A proline sits in a surface loop of this target, a VOC domain-containing protein, offering a small, rigid patch of hydrocarbon. Nearby lie a helix bearing several nonpolar side chains and a scattering of charged residues.

The target's sequence: MSNCLHLAIPAGDLNIAKTFYCDVLGCKTGNSEQGRWIDIDFWGNELTLHQSVERLPTVRHDVDMGAVAVPHFGIHLSENEFNALKQRIESAGLEYLDKPYRRFIGDEFEQETFFIEDPNGNVLEMKTMVNPEVLFKKS

The starting design, a 64-residue minibinder: PKFPFLFVRDVSSEEELKKAKEKARKVAEKHKDDPDVVVVLIVRFKDGSITSFLVKNGKLEVAR

Computed backbone of the complex, before any changes:
Amino acid sequence: MSNCLHLAIPAGDLNIAKTFYCDVLGCKTGNSEQGRWIDIDFWGNELTLHQSVERLPTVRHDVDMGAVAVPHFGIHLSENEFNALKQRIESAGLEYLDKPYRRFIGDEFEQETFFIEDPNGNVLEMKTMVNPEVLFKKS
Amino acid sequence: PKFPFLFVRDVSSEEELKKAKEKARKVAEKHKDDPDVVVVLIVRFKDGSITSFLVKNGKLEVAR
């Protein structure tokens, strides 16, 4: 059995969260317990959405982390998957938290990234690398 | 499969709420003849509460 990541997040109202993760992002659901949690197939990783009453603190997402919101989670996608996701996001009218931008242009670590926010304030960073084999290479 | 529009707005006043609703209504009106289009507006208030609206036929209905 190969390993995969497991992450559980406070997702607010699960019907609203499903609109974001399933309808906009295109993820499929797995097991669930009605009114409490639902598993999302997050590009092969286990993302569990827990129903929660309290929204994540707004101050942390609005001001304090300079160029990058913390905490955040995400995934490195193939170029095709990354572009398809951008199209879904833009077609749905969802605004980026940080618009797609490229880093390390012309370098072996060249990548593109963007940030979005789910309805409960969880921050996602989606990335694609030109050369994914160098992900853990020391420079 | 549906074509979702999902607007999320932080609002701190009645005026901001009215503007958010009007934006969602305009998008729904633009696509009123397309039954595959779904327009969802999610409003986040300063007290941490969240209200969602499904926009259909120019009307906003509270979604659950």

Nothing here was measured: the structures were predicted, and every change in binding came from a computer model's assessment of them. Each mutant was made from the best design so far, called the template, and compared with it. Swaps always refer to binder residues. At the outset, the starting design could not be placed on the target with any confidence.

## I42V

The predicted effect of I42V on binding was strongly positive. The binder now had a credible position on the target, with V42, on its second strand, grazing target I16 and P119. Valine is isoleucine minus one carbon, and such light contact hardly explains so large a gain. Perhaps the shorter side chain let the two surfaces settle together. This mutant became the template.

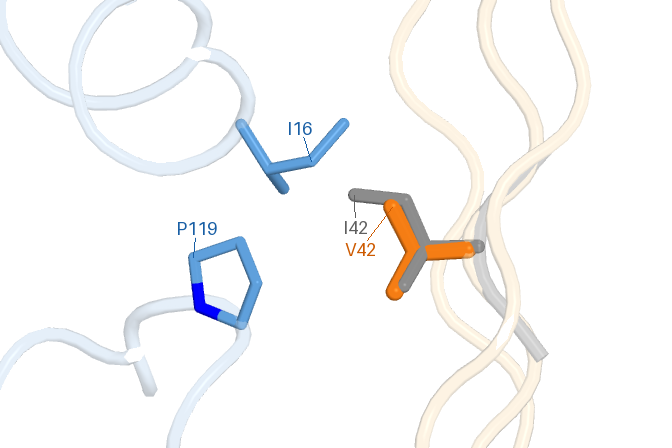
The I42V swap near target I16 and P119, with the old side chain in gray, the new one in orange and target residues in blue. Each close-up shows one of several predicted models, with close polar atoms joined by dashes; the description keeps to bonds found in a majority of the models.

## V8I, E29K and A63N

This mutant's predicted affinity rose above the template's. On the first strand, V8 had only brushed target L94 and P119, whereas the longer I8 rested firmly against both. Position 29, in the binder's helix, and position 63, in a loop, made no lasting target contact before or after. Better nonpolar packing is a plausible explanation, though the swaps were not separated. All three were carried forward.

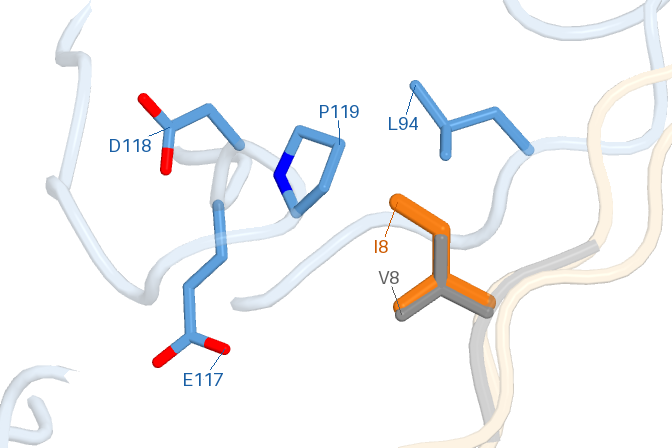
V8I beside target L94, E117, D118 and P119.

## L6F

The L6F complex was predicted to bind more tightly than the template's. L6, on the first strand, already lay against target T19, F20 and V24, and its backbone formed a hydrogen bond with that of target A92. Phenylalanine kept all this and also reached target I16 and P119, suggesting that the broad ring filled this largely nonpolar patch more completely.

Elsewhere, binder V40 and L54 closed in on target I16, and binder N63 gained a hydrogen bond to target D13. Binder F5 eased off target A92, and binder I8 off target P119. L6F joined the template.

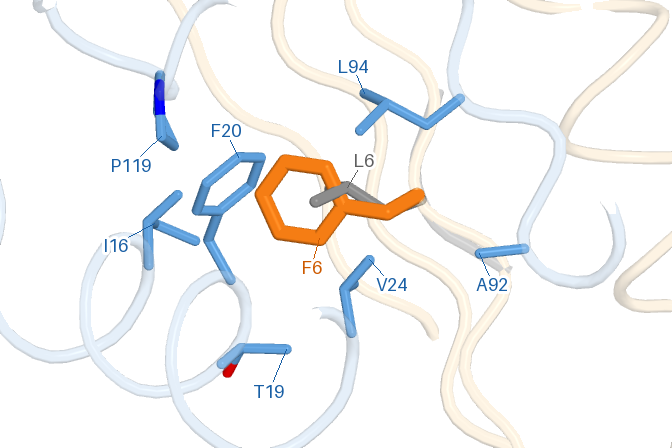
L6F among target I16, T19, F20, V24, A92, L94 and P119.

## F6R and I50E

With F6R and I50E adopted, the target was expected to be held far more weakly. The mutant had no reliable docked position. Arginine put a charge where F6 had nestled among nonpolar groups, which is usually costly, and glutamate replaced a third-strand isoleucine that had leaned on target R55. Either swap could have contributed, and neither was kept.

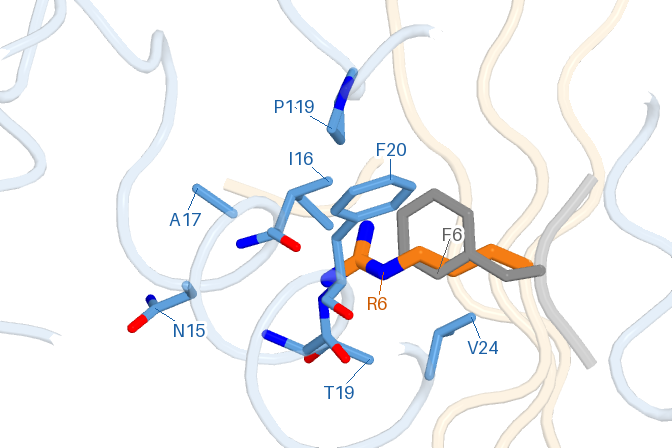
F6R laid onto the template's pose, near target I16, T19, F20, V24 and P119.

## F7Q, R44F and L54F

For F7Q, R44F and L54F together, the computed call was much weaker binding. Binder F7 had covered target G93, while Q7 met target L94 and hydrogen-bonded to the backbone of target E117. Binder R44 had formed a salt bridge with E117, despite sitting near the like charge of target R55, and F44 could only rest against the glutamate. F54 kept the leucine's contact with target I16 and added target N15.

The whole binder also shifted, pulling its P4 off target D23 and V24 and its F6 off target I16. The new contacts apparently did not make up for the old, and the template stayed as it was.

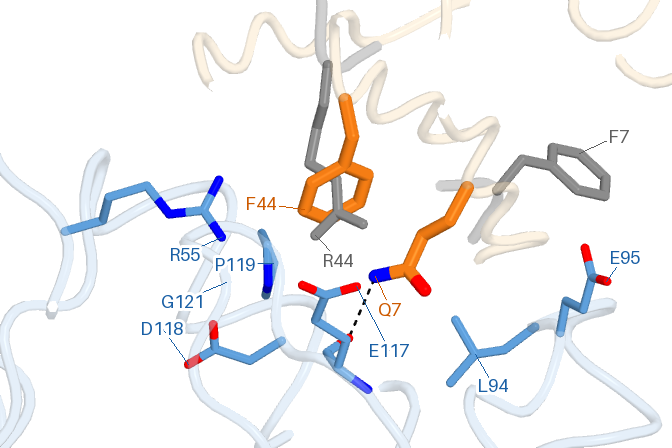
R44F and F7Q near target R55, L94, E95, E117 and P119.

## P4Y and R44H

Judged against the template, P4Y with R44H gave greatly diminished predicted binding. Binder P4, on the first strand, had fitted against target D23 and V24, but the tyrosine ended up at target A92. H44 lost the salt bridge and only skimmed target E117, P119 and G121. Again the binder moved, with its F3 and F5 reaching target T19 while F6 left target I16, T19 and F20. Dislodging that ring probably mattered, whichever swap caused it. Both were dropped.

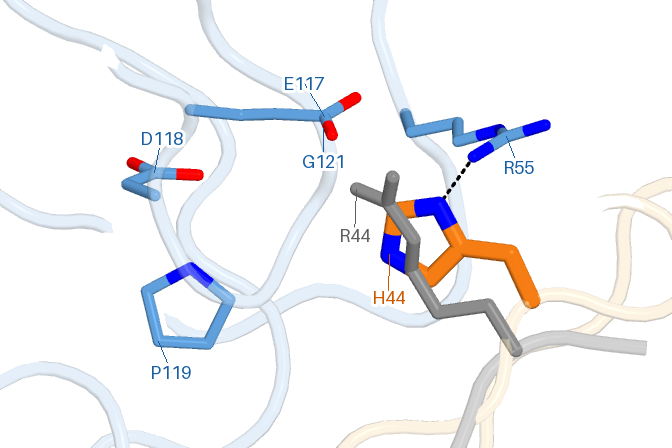
R44H beside target R55, E117, D118, P119 and G121.

## F6V

F6V had a strongly negative effect on modelled binding. Valine preserved the backbone hydrogen bond to target A92, but of the ring's packing partners it retained just target V24. Binder L54 also lost target I16, and binder N63 its bond to target D13. Phenylalanine stayed. With leucine and valine both predicted to bind less well, this patch seemed to need bulk and reach as well as nonpolar character.

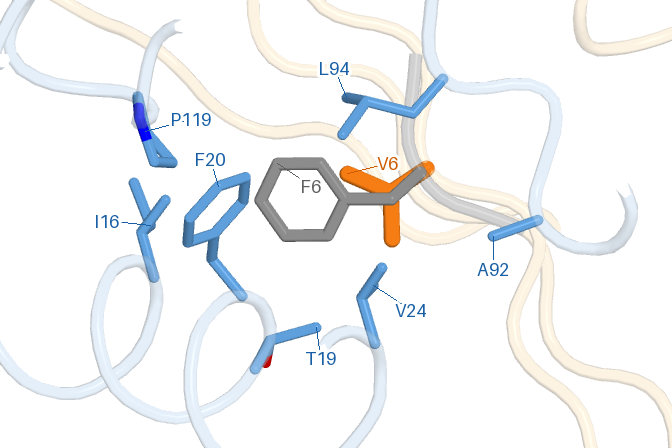
F6V among target I16, T19, F20, V24, A92, L94 and P119.

## F7R and S52Q

The predicted affinity of the F7R and S52Q mutant sank far below the template's. R7 made only glancing contact with target G93. Glycine has no side chain, so it leaves an exposed stretch of backbone that a flat ring may cover better than a flexible arginine. On the third strand, Q52 still met target I16 as serine had, but binder V40 and L54 lost their hold on it. A new backbone hydrogen bond between binder F6 and target L94 did not rescue the pair, which was discarded.

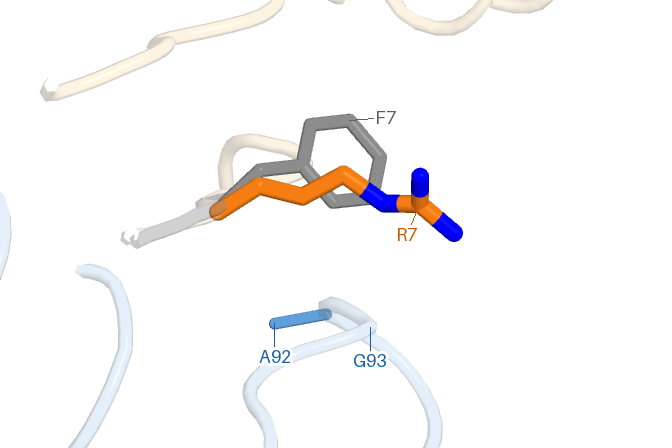
F7R next to target A92 and G93.

## F7T, R9S and F45E

The complex carrying F7T, R9S and F45E was predicted to bind less tightly than the template's. The small T7 hardly reached target G93. Farther along the first strand, S9 had neither the length nor the charge to keep arginine's salt bridge with target E95. E45 gave up the faint contact that phenylalanine had made with target R55. Each swap took something away, so the loss could not be pinned on one. None was retained.

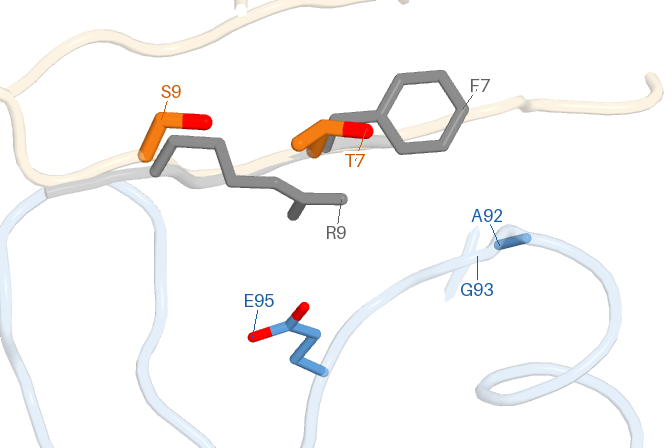
F7T and R9S near target A92, G93 and E95.

## F5A, I8M and V42T

Adopting F5A, I8M and V42T was expected to loosen the hold on the target sharply. No trustworthy arrangement of the complex emerged. In the template, F5 had lightly touched target S91 and A92, I8 had sat against target L94, and V42 had come to rest on target P119. Threonine has valine's shape but brings a hydroxyl, which may suit a proline ring poorly, and methionine is floppier than isoleucine. The individual effects remained unknown, and the template stood.

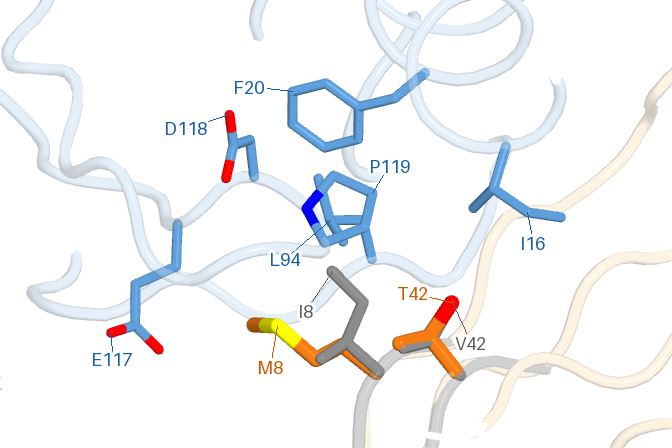
I8M and V42T laid onto the template's pose, near target I16, F20, L94 and P119.

## F3R and T51V

The computed verdict on F3R with T51V was improved binding. Neither position 3, on the first strand, nor position 51, on the third, touched the target consistently before or after, so the contacts do not explain the gain. Valine favors strands and arginine is comfortable in water, so an effect on the binder's own fold is possible, but that is a guess. Both swaps entered the template.

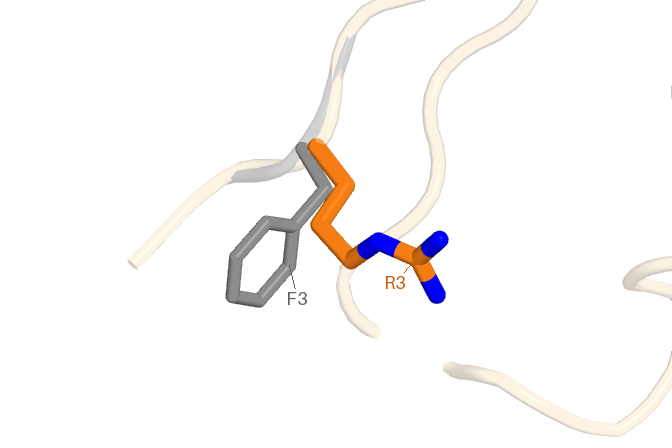
F3R, with no target residue close enough to draw.

## L17A

Compared with the template, L17A brought essentially no change in predicted binding. This position lies in the binder's helix, where neither leucine nor alanine engaged the target, so trimming the side chain removed nothing from the interface. The template kept its leucine.

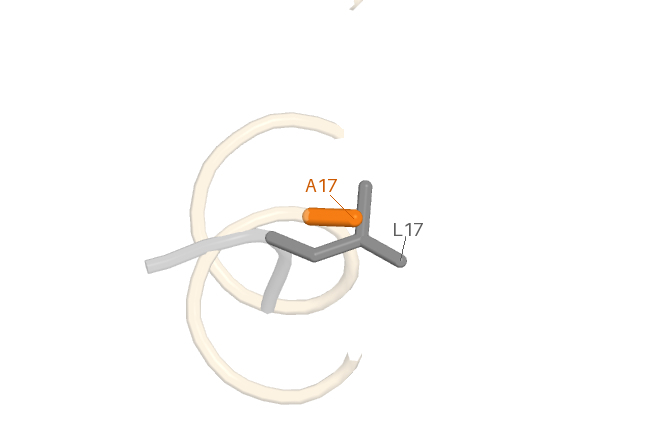
L17A, with no target residue near enough to show.

## P4N, R44Y and S52P

The combined effect of P4N, R44Y and S52P on predicted binding was strongly negative. This mutant could not be docked with confidence. It replaced the proline that had met target D23 and V24, the arginine paired with target E117, and the serine beside target I16. Proline also lacks a backbone NH and tends to disrupt strands, so P52 may have harmed the binder's sheet. All three were left behind.

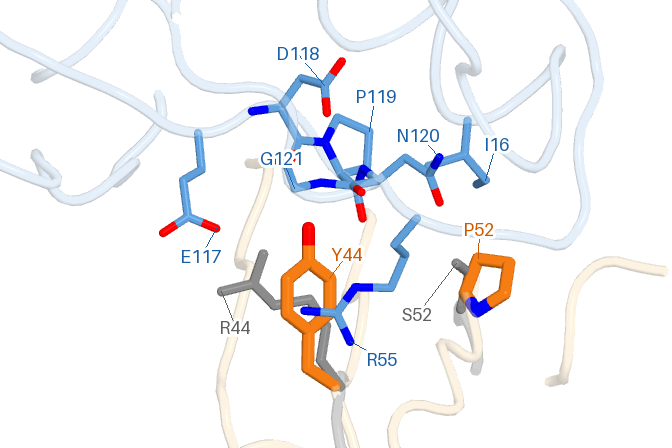
R44Y and S52P laid onto the template's pose, near target I16, R55, E117 and P119.

## N57D

The N57D mutant's predicted affinity stayed about level with the template's. The swap added a negative charge to a binder loop with almost no change in shape, and neither residue had a regular partner on the target. It was not carried forward.

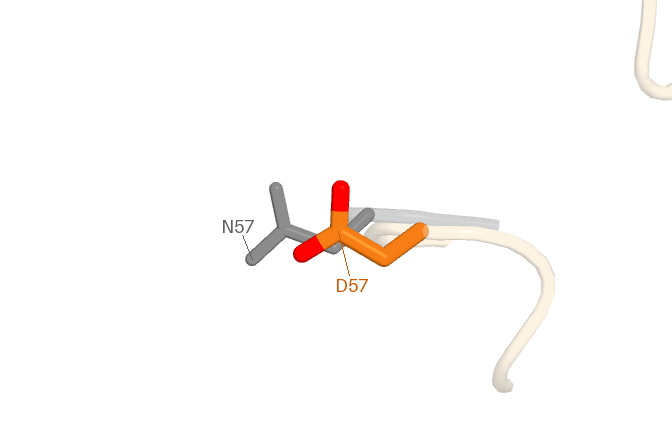
N57D, with no target residue within drawing range.

## F5Y, F7M and R9K

With F5Y, F7M and R9K, the modelled complex bound far less tightly than the template's. Y5 brushed target S91 and A92 much as phenylalanine had, and K9 preserved the salt bridge to target E95. M7, however, only grazed target G93, and binder N63 lost its hydrogen bond to target D13. Losing the ring at position 7 is a reasonable suspect, though it was never changed alone. The template was unaltered.

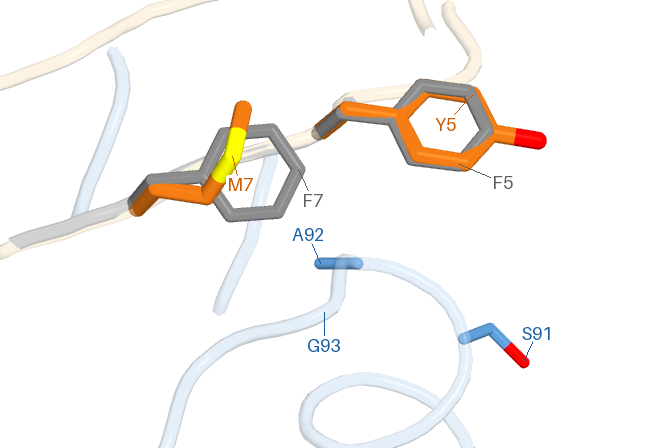
F5Y and F7M beside target S91, A92 and G93.

## S52L

With S52L in place, the target was expected to be held much more weakly. Leucine might seem a natural partner for target I16, and it did touch that residue, as serine had. But binder F6 and V40 lost I16, and binder V42 lost target P119. Gains elsewhere, including a salt bridge from binder K2 to target D23, did not compensate. The larger side chain probably propped the surfaces apart, a reading that also fits the earlier glutamine. Serine stayed.

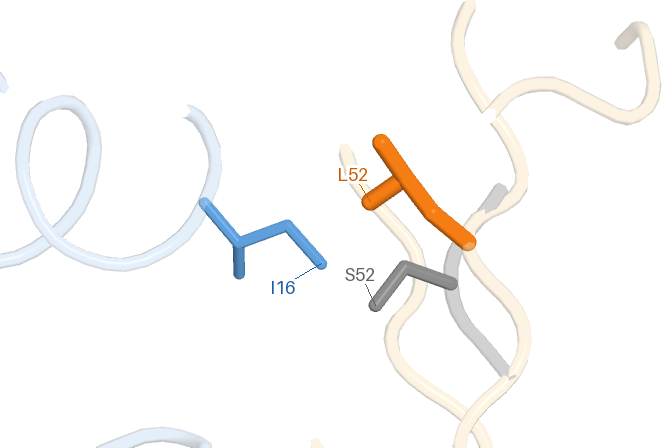
S52L against target I16.

## P4R

The computed call for P4R was greatly weakened binding. Arginine formed a salt bridge with target D23 but gave up proline's contact with target V24. Binder K2 also came away from D23, and binder V40 and L54 from target I16. The compact, rigid proline seemed to seat the binder in a way that an exposed charge pair could not replace, and it remained in the template.

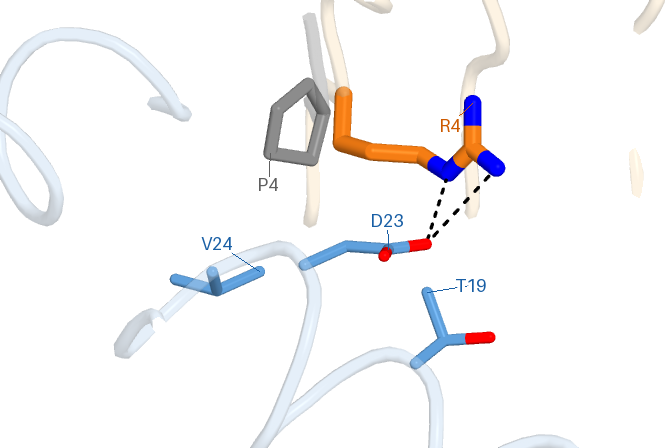
P4R near target T19, D23 and V24.

## D10N and N57D

Set against the template, D10N with N57D left predicted binding about the same. The pair moved a negative charge from the first strand to a loop, and neither position had sustained contact with the target in either form. A hydrogen bond appeared between the backbone of binder G48 and target R55, without evident benefit. Neither swap was adopted.

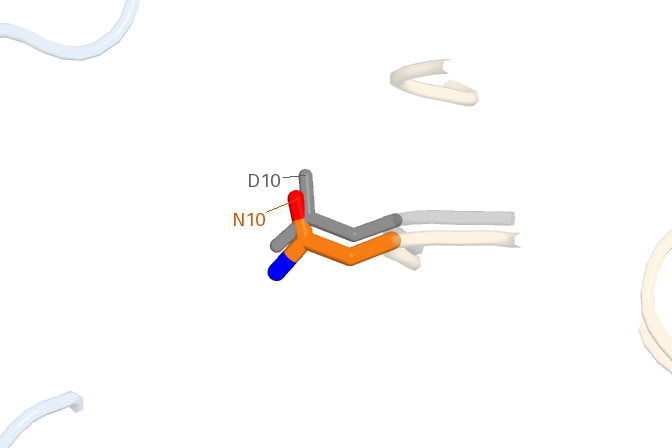
D10N, with no target residue close enough to appear.

## V42Y

The predicted effect of V42Y on binding was strongly negative. Tyrosine kept valine's contact with target P119, added a hydrogen bond to its backbone and reached target I16. Meanwhile, binder V40 and L54 lost I16, and binder N63 lost its bond to target D13. The big ring apparently made its own contacts at its neighbors' expense. Along with the original isoleucine, this suggested that position 42 had little room to spare. Valine was kept.

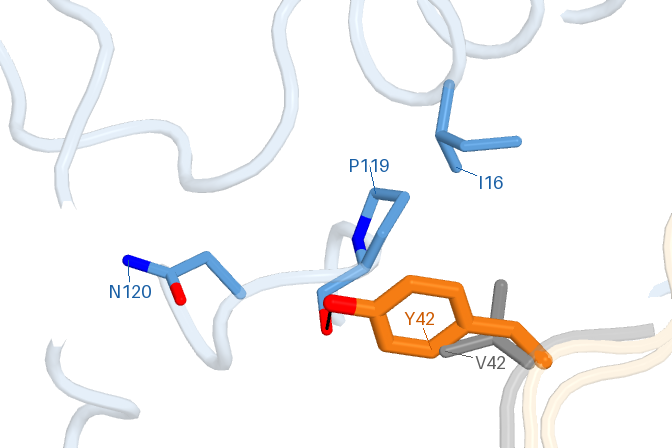
V42Y beside target I16, P119 and N120.

## What this target wants

The best design overall was the template reached with F3R and T51V, which also carried I42V, V8I, E29K, A63N and L6F. It had a confidently modelled interface and was predicted to bind far better than the starting design.

Its sequence: PKRPFFFIRDVSSEEELKKAKEKARKVAKKHKDDPDVVVVLVVRFKDGSIVSFLVKNGKLEVNR

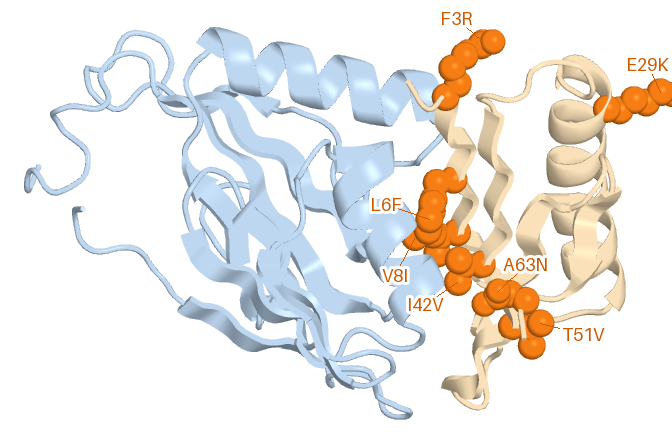
The final complex, with the target in pale blue, the binder in pale orange and side chains that differ from the start as orange spheres.

The predictions favored a large aromatic side chain at binder position 6, spanning target I16, T19, F20, V24 and P119, with its backbone bonded to target A92. Around it they favored compact residues: valine at 42 against target P119, serine at 52 against target I16, and proline at 4 against target D23 and V24. Binder V40, L54 and N63 also gathered around I16, with N63 hydrogen-bonding to target D13.

Other preferences were less certain, because they came from combined swaps. These were phenylalanine at 7 over target G93, isoleucine at 8 against target L94, isoleucine at 50 against target R55, and positive side chains at 9 and 44 to pair with target E95 and E117.

The predictions argued against shrinking position 6, and probably against charging it, and against adding bulk at 4, 42 or 52. Above all, they disfavored buying a new salt bridge or hydrogen bond at the cost of the close packing around target I16 and P119.